Interviewer: The target is a DUF4286 family protein from Pseudomonadota: MLIARWNIDVRFGQKNNFTSAYKKWSEEVGNKVGLSQDKLRVTTGSIGVNESRFECEYTVESLEQLQKMWEDMSTMEAHQQFGKDLEPIIVSGSNRWEVFRVVDF

The starting binder is a nanobody: EVQLVESGGGVVQPGGSLRLSCAASGFRISFYNMYWYRQAAGIERELIAAISISGSTKYVDSVKGRFTISRDNSENTMYLQMNSLRAEDTGLYYCARDPLPNDFIDQEDERIWGQGTLVTVSS

The two are predicted to dock like this:
């Protein structure tokens, strides 16, 4: 099991616009690619992390599933519109992906 | 390490064809949007073709119908088929990758380029 985590800094005063855009994306894109709400987690900084930092993550079973999901998202106009909606509200160059292997114990 | 290596450039007569290759290592091309750029002498590098992670393609008008971008994910290689070449197609051709996988935000900076391959179209 893997976690794919998207990291982004949101510009001052834009957090509500970000969460609104993400909610819309989850409904129009996420649901269509198998990202039910129980597979999504969105956090912002509180202690030790800047309040501007959002981390949006989801669980996948394999890199093959991740690749399929990203390919499917890229065909959706709603996914591209999400990127356009974010351009004025995020810090340019701040976004990145990280992929983790879940450790069971 | 991430690397992009272009090959297939050369000298060709007007009306001729060339196929450029972009061999990728250190990453899976299937996760990234990929691009071809061209730079003629004294001109800024220009984007000429793009292929998305889904396989959707886009071209600038000056190459539409003559150039075809494609990729083979199993060989981790992208191609540019160039037909009906013209003198104005002469230049250094670069392949490029978005800085991030699944990059849906246009942040303009920091695409990763190869070193380029020279195409000369002359009679």
């Amino acid at each position: 099991m893997l976690i794919a985590r998207w990291n982004i800094d949101v510009r001052f005063g834009q957090k509500n616009n970000f969460t609104s855009a993400y909610k819309k994306w989850s409904e129009e894109v996420g649901n269509k690619v198998g990202l039910s709400q129980d597979k999504l987690r969105v956090t912002t900084g509180s202690i030790g992390v800047n309040e501007s930092r959002f981390e949006c993550e989801y669980t996948v079973e394999s890199l093959e599933q991740l690749q399929k999901m990203w390919e499917d998202m890229s065909t959706m106009e709603a996914h591209q519109q999400f990127g356009k909606d974010l351009e004025p509200i995020i810090v340019s160059g701040s976004n990145r992906w990280e992929v983790f292997r879940v450790v069971d114990f | 390490e991430v690397q992009l290596v272009e090959s297939g450039g050369g000298v060709v007569q007007p009306g001729g064809s060339l196929r450029l290759s972009c061999a990728a290592s250190g990453f899976r091309i299937s996760f990234y949007n990929m691009y071809w750029y061209r730079q003629a002498a004294g001109i800024e590098r220009e984007l000429i073709a793009a292929i998305s992670i889904s396989g959707s393609t886009k071209y600038v008008d000056s190459v539409k119908g003559r150039f075809t971008i494609s990729r083979d994910n199993s060989e981790n290689t992208m191609y540019l088929q160039m037909n009906s070449l013209r003198a104005e197609d002469t230049g250094l051709y670069y392949c490029a990758r978005d800085p991030l996988p699944n990059d849906f935000i246009d942040q303009e900076d920091e695409r990763i380029w190869g070193q380029g391959t020279l195409v000369t179209v002359s009679s």

Where do they meet?

Designer: The binder's CDR1 and CDR2 loops face a helical stretch of the target around Q67, W70 and S74. CDR3 reaches the target's helix residues H79 and F82, strand residues W6 and W97, and loop residues I90 and N95. Numbering runs sequentially along each chain, with no antibody scheme. All structures and binding effects here are computed, not measured in a laboratory.

Interviewer: Call the best binder so far the baseline. Its I53 rests against target W70, E71 and S74, and its I105 against target I90. Does I53->M with I105->T leave binding better or worse?

Designer: Worse, in the prediction. The variant has no reliable placement on the target, and the effects of the two swaps can't be separated here.

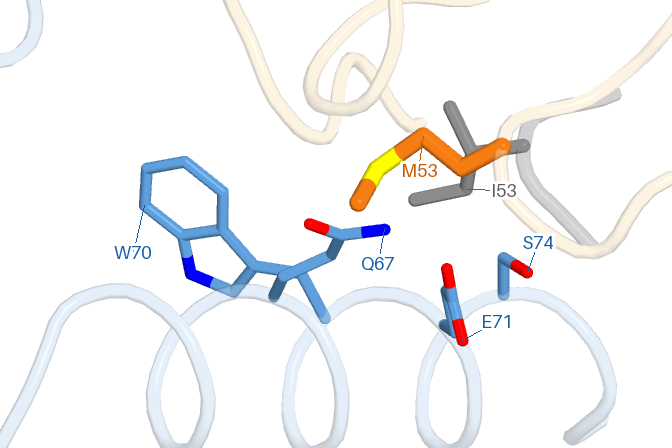
I53->M near target W70, E71 and S74, with the old side chain gray, the new one orange and target residues blue. The close-ups each come from a single predicted structure, whose polar contacts are dashed; the description keeps to bonds found in a majority of the models.

Interviewer: Binder S52 has no consistent target contact. Does S52->N affect binding?

Designer: It doesn't appear to; predicted binding is about equal, so the baseline stays. The asparagine only grazes target S74.

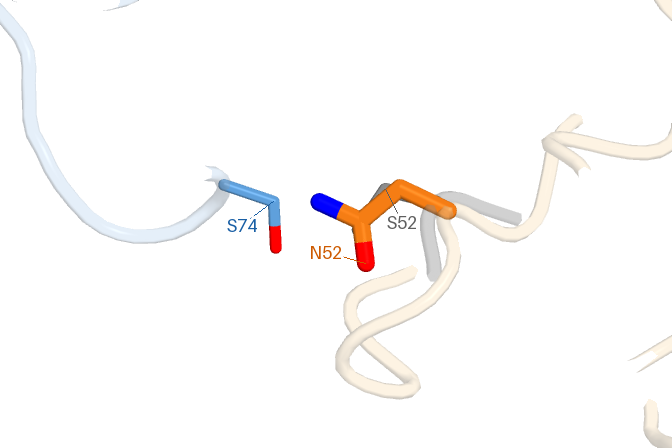
S52->N beside target S74.

Interviewer: Suppose I order I105->T alone, replacing the isoleucine that meets target I90. What should I expect?

Designer: A drop in predicted binding, with no dependable pose. Threonine is smaller and more polar, so it probably covers that hydrophobic spot less well.

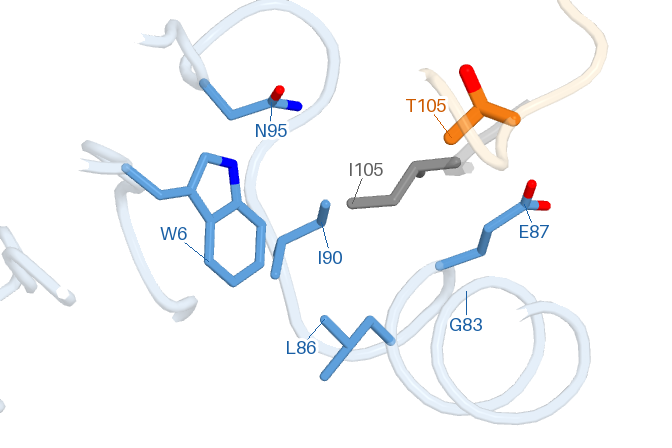
I105->T with target L86, I90 and N95.

Interviewer: Binder S30 hydrogen-bonds to target Q67. Is S30->T better or worse?

Designer: Worse, as modelled, and the binder's position becomes uncertain. Threonine keeps the hydroxyl, so its extra methyl may be hard to accommodate.

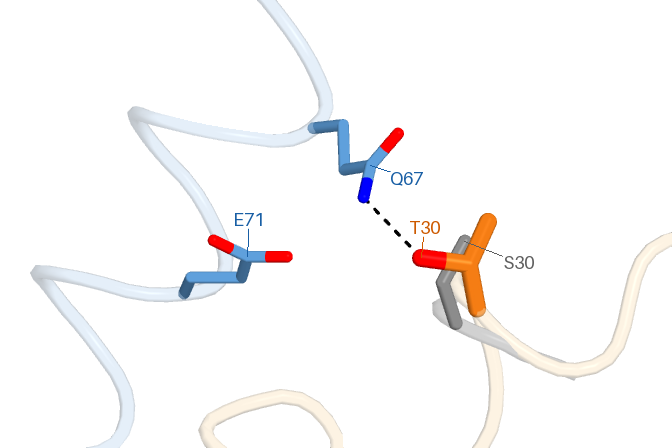
S30->T near target Q67 and E71.

Interviewer: Binder S30 and S54 hydrogen-bond to target Q67 and S74, respectively. Does S30->G with S54->G make a difference?

Designer: It seems to: predicted binding improves, and this becomes the baseline. G30 brushes target Q67 and E71, while G54 bonds to target S74 through its backbone. Glycine may let the loops settle more comfortably, though neither swap can take the credit alone.

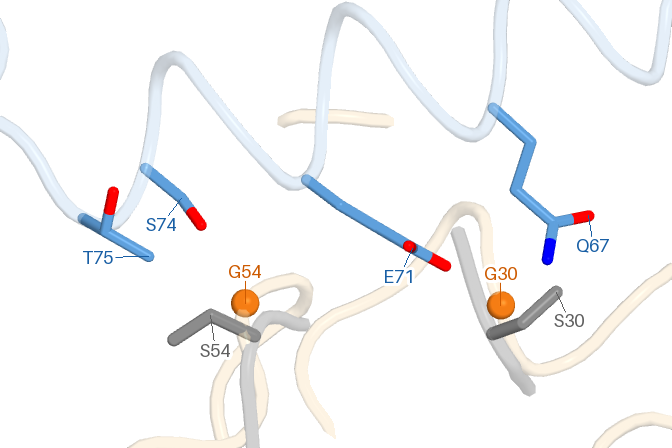
S30->G and S54->G with target Q67, E71, S74 and T75.

Interviewer: Binder F104 nestles among target W6, H79, F82 and G83. Is F104->H worth ordering?

Designer: Predicted binding falls sharply, and no clear pose emerges. Histidine keeps a ring, but a smaller, more polar one that probably suits this largely aromatic pocket poorly.

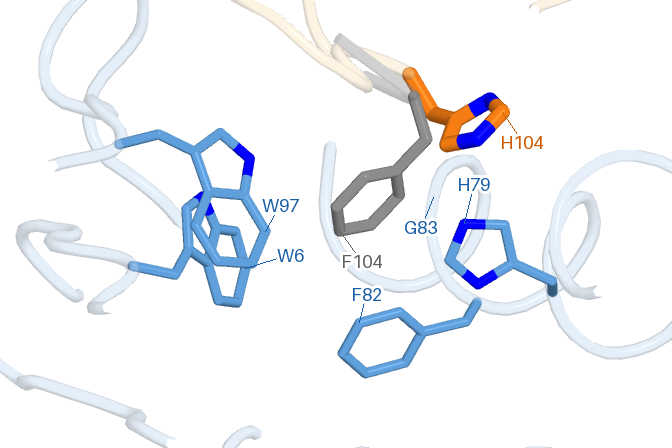
F104->H among target W6, H79, F82 and G83.

Interviewer: In that same pocket, does F104->N bind better or worse than the baseline?

Designer: Far worse, by prediction. There is no trustworthy pose to inspect, but a short amide is unlikely to replace a phenyl ring's broad nonpolar surface.

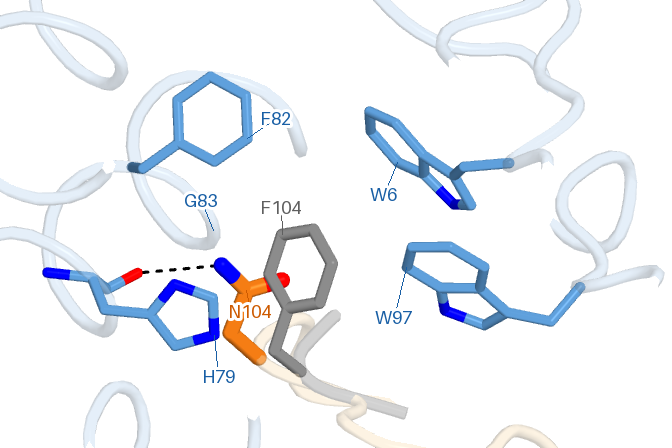
F104->N among target W6, H79, F82 and G83.

Interviewer: The baseline's R28 lies against target L63 and forms a salt bridge with target E64, while its G30 skims target Q67 and E71. Does R28->N with G30->L affect binding?

Designer: It seems to: computed binding weakens greatly, leaving no settled pose. Losing the charge, crowding position 30, or both could be responsible.

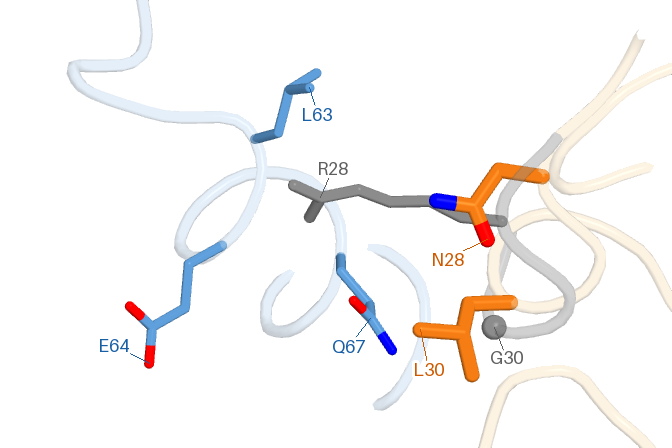
R28->N and G30->L near target L63, E64 and Q67.

Interviewer: What if I order just R28->S, changing the residue that meets target L63 and E64?

Designer: Expect weaker binding. The placement is unreliable, but serine lacks arginine's reach and charge, which plausibly help this baseline.

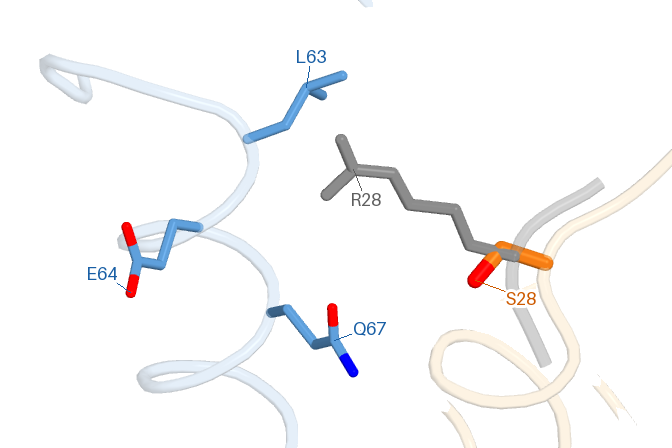
R28->S near target L63, E64 and Q67.

Interviewer: Binder N102 sits against target W70 and W97. Better or worse with N102->K?

Designer: Far worse in the prediction, without a convincing pose. A long, charged side chain may be difficult to bury beside those two tryptophans.

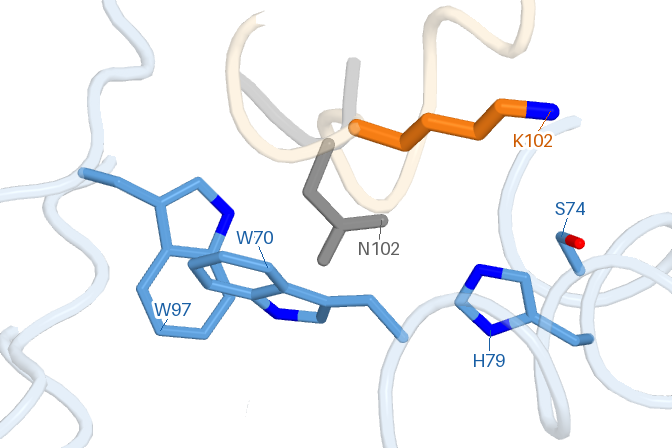
N102->K with target W70, S74, H79 and W97.

Interviewer: Binder L100 leans on target N95 and R96. Does L100->T change anything?

Designer: It seems to: predicted binding improves greatly, giving a new baseline. T100 keeps both contacts and adds a hydrogen bond to the backbone of target W97. A short hydroxyl side chain can satisfy a strand's backbone as leucine cannot, which likely explains the gain. Elsewhere, binder D103 gains a hydrogen bond to target N95, while binder R28 loses its packing and salt bridge.

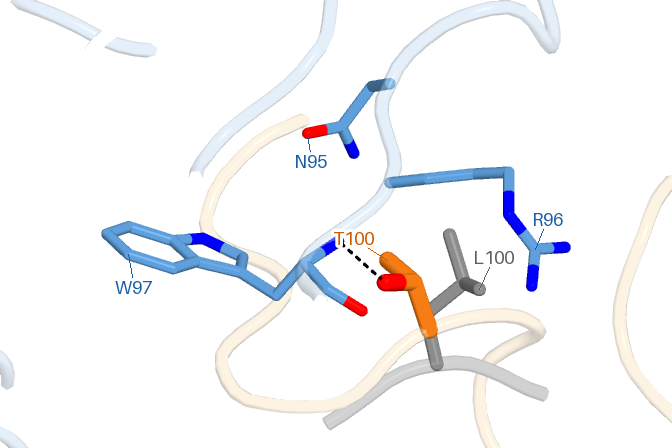
L100->T beside target N95, R96 and W97.

Interviewer: Binder S52 now lightly touches target S74. Would S52->N be worth ordering on this baseline?

Designer: Predicted binding improves, so the swap is carried forward. N52 still only grazes target S74, and binder T100 stops packing against target N95, so the contacts don't explain the gain. The same swap is neutral in the starting binder, suggesting that its value depends on the surrounding sequence.

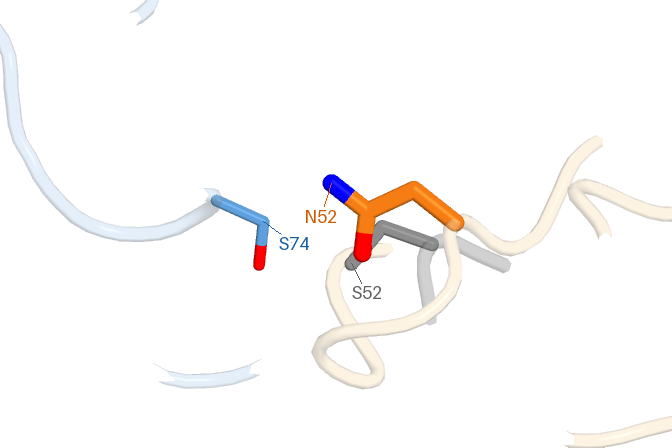
S52->N beside target S74.

Interviewer: Back to binder N102, against target W70 and W97. Does N102->W leave binding better or worse?

Designer: Far worse, as computed. The tryptophan touches target W70, M73, H79 and W97, and hydrogen-bonds to target S74 and the W70 backbone. Binder I53 and T100 also gain contacts, but binder G54 loses its bond to target S74. The bulk may disturb the neighbouring fit, so more contact needn't mean a better design.

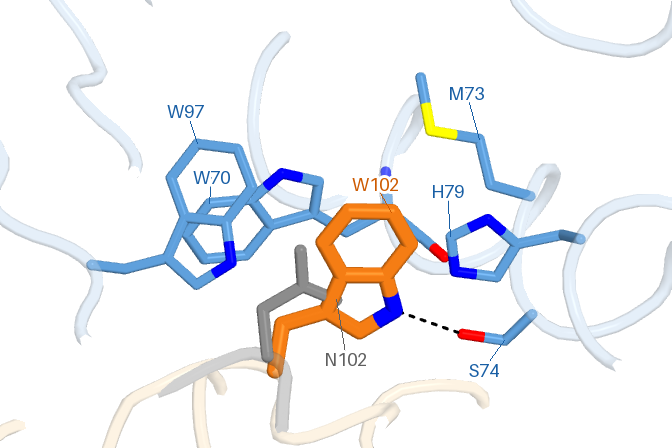
N102->W with target W70, M73, S74, H79 and W97.

Interviewer: Binder T100 touches target R96 and bonds to the target's W97 backbone. Does T100->Y matter?

Designer: It seems to: modelled binding weakens. Tyrosine packs against and hydrogen-bonds to target R96, and binder R28 regains its hold on target L63 and E64. Apparently these don't make up for the lost backbone bond.

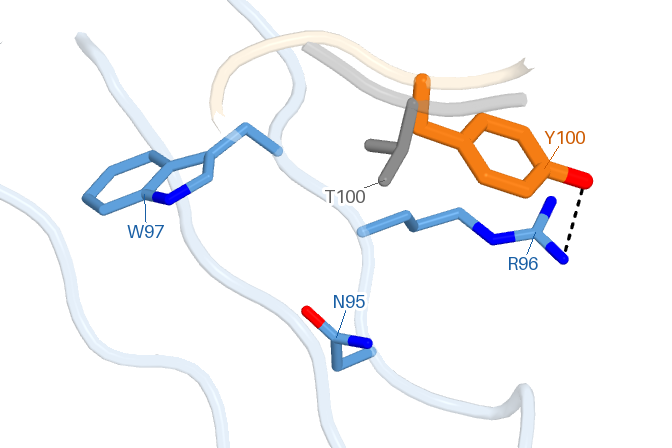
T100->Y beside target N95, R96 and W97.

Interviewer: Binder R28 just reaches target L63 and E64, and binder I105 now lies against target L86, I90 and N95. Should I order R28->H with I105->L?

Designer: Binding is predicted to drop. H28 makes no lasting contact, while L105 keeps target I90 and N95 but trades L86 for G83. Side-chain shape may matter at 105, but either swap could cause the loss.

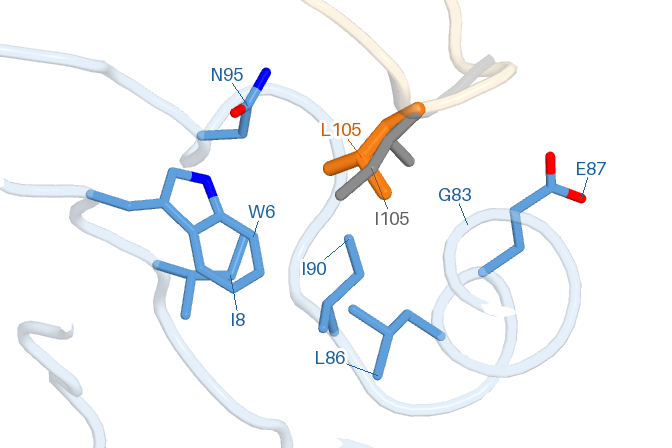
I105->L with target G83, L86, I90 and N95.

Interviewer: Is F104->E better or worse, where the phenylalanine meets target W6, H79, F82 and G83?

Designer: Far worse, the prediction says. Glutamate keeps only target H79, although binder T100 and E110 pick up target N95 and G93, respectively. As with histidine and asparagine, the likely problem is a polar group replacing a hydrophobic ring.

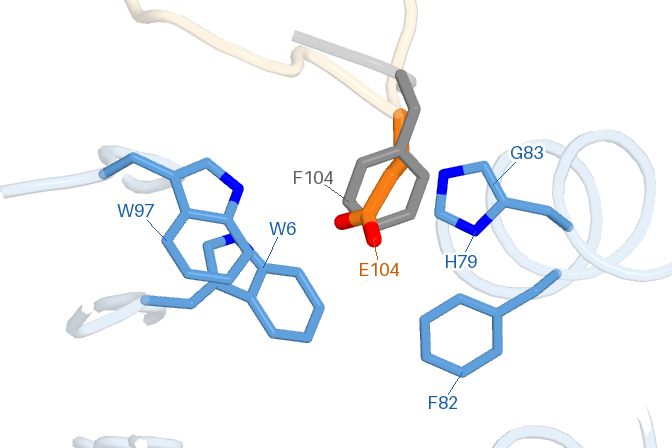
F104->E among target W6, H79, F82 and G83.

Interviewer: Does I105->S affect binding, given the isoleucine's contacts with target L86, I90 and N95?

Designer: It seems to: predicted binding weakens sharply. Serine hydrogen-bonds to target N95 but gives up the hydrophobic contacts, and binder F104 exchanges target H79 for L86. Together with the threonine result, this suggests that position 105 needs nonpolar bulk.

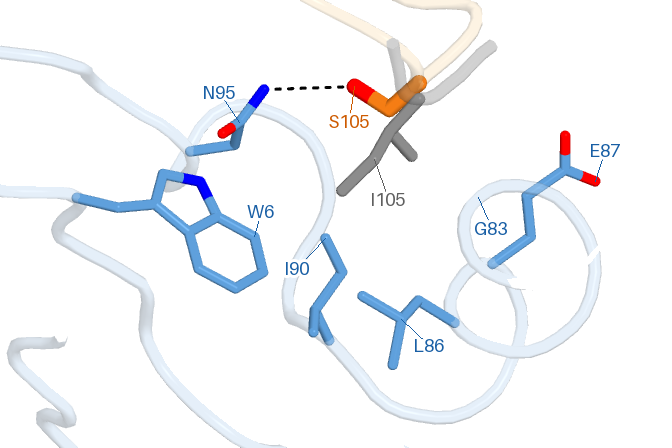
I105->S with target L86, I90 and N95.

Interviewer: I'm considering R28->I with F31->E. Binder R28 skims target L63 and E64, while binder F31 presses on target L63, L66, Q67 and W70. How does the variant compare?

Designer: Expected binding is far worse, with no secure pose. Putting a charge on that mostly hydrophobic helix face is a plausible cause, though F31->E isn't tested alone.

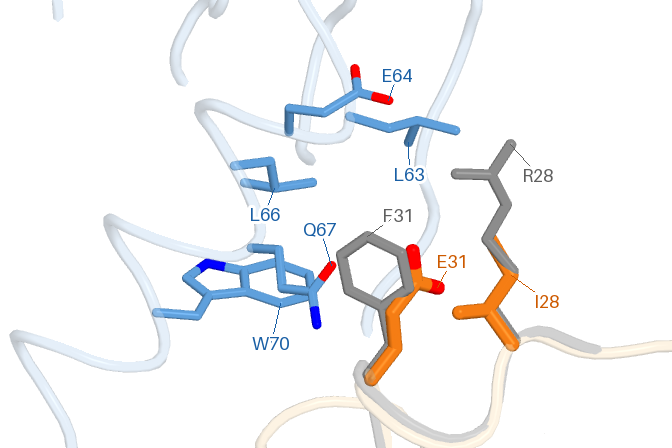
F31->E and R28->I, laid onto the earlier design's pose, near target L63, E64, L66, Q67 and W70.

Interviewer: Does T100->N leave binding better or worse, replacing the threonine that meets target R96 and the W97 backbone?

Designer: Far worse, as predicted. Asparagine still touches target R96, but bonds to the backbone of target N95 instead. Polarity alone seems insufficient: leucine, tyrosine and asparagine all lack threonine's bond to target W97.

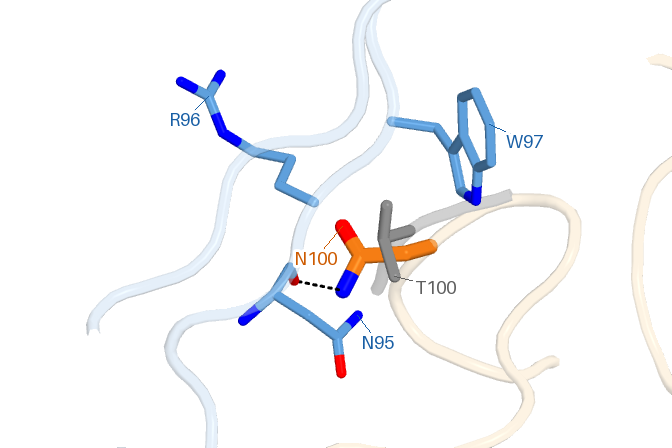
T100->N beside target N95, R96 and W97.

Interviewer: Which design comes out best overall?

Designer: The one carrying S30->G, S52->N, S54->G and L100->T. It has a confidently modelled interface and is predicted to bind far better than the start: EVQLVESGGGVVQPGGSLRLSCAASGFRIGFYNMYWYRQAAGIERELIAAINIGGSTKYVDSVKGRFTISRDNSENTMYLQMNSLRAEDTGLYYCARDPTPNDFIDQEDERIWGQGTLVTVSS

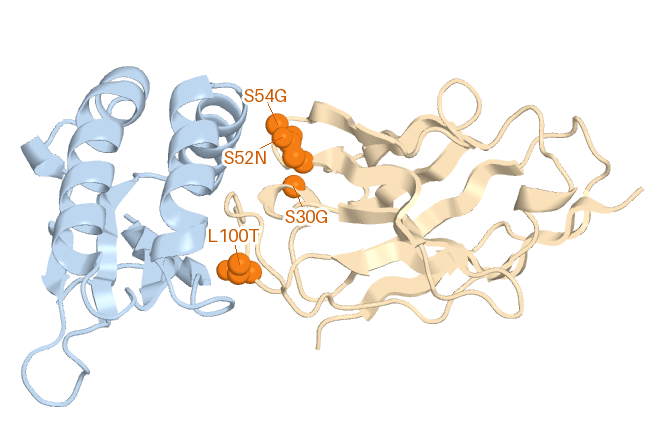
The whole final complex, with the target pale blue, the binder pale orange and side chains that differ from the start as orange spheres.

Interviewer: So what does this target want from a binder?

Designer: The predictions favor a hydrophobic grip from CDR3, with F104 in the pocket of target W6, H79, F82 and G83, and I105 against target L86 and I90. They favor threonine at binder position 100, bonding to the target's W97 backbone, and a compact asparagine at 102, which joins binder P101 against target W70 and W97.

In the other loops, binder F31 and I53 also meet target W70, though neither is varied alone. Glycines at binder positions 30 and 54 are favored as a pair, and asparagine at 52 once they and T100 are present. Binder R28 seems worth keeping, although its final contacts are faint.

The predictions argue against polar or charged replacements at binder positions 104 and 105, long or bulky side chains at 102, probably extra bulk at 30, and any swap at 100 that gives up the backbone bond to target W97.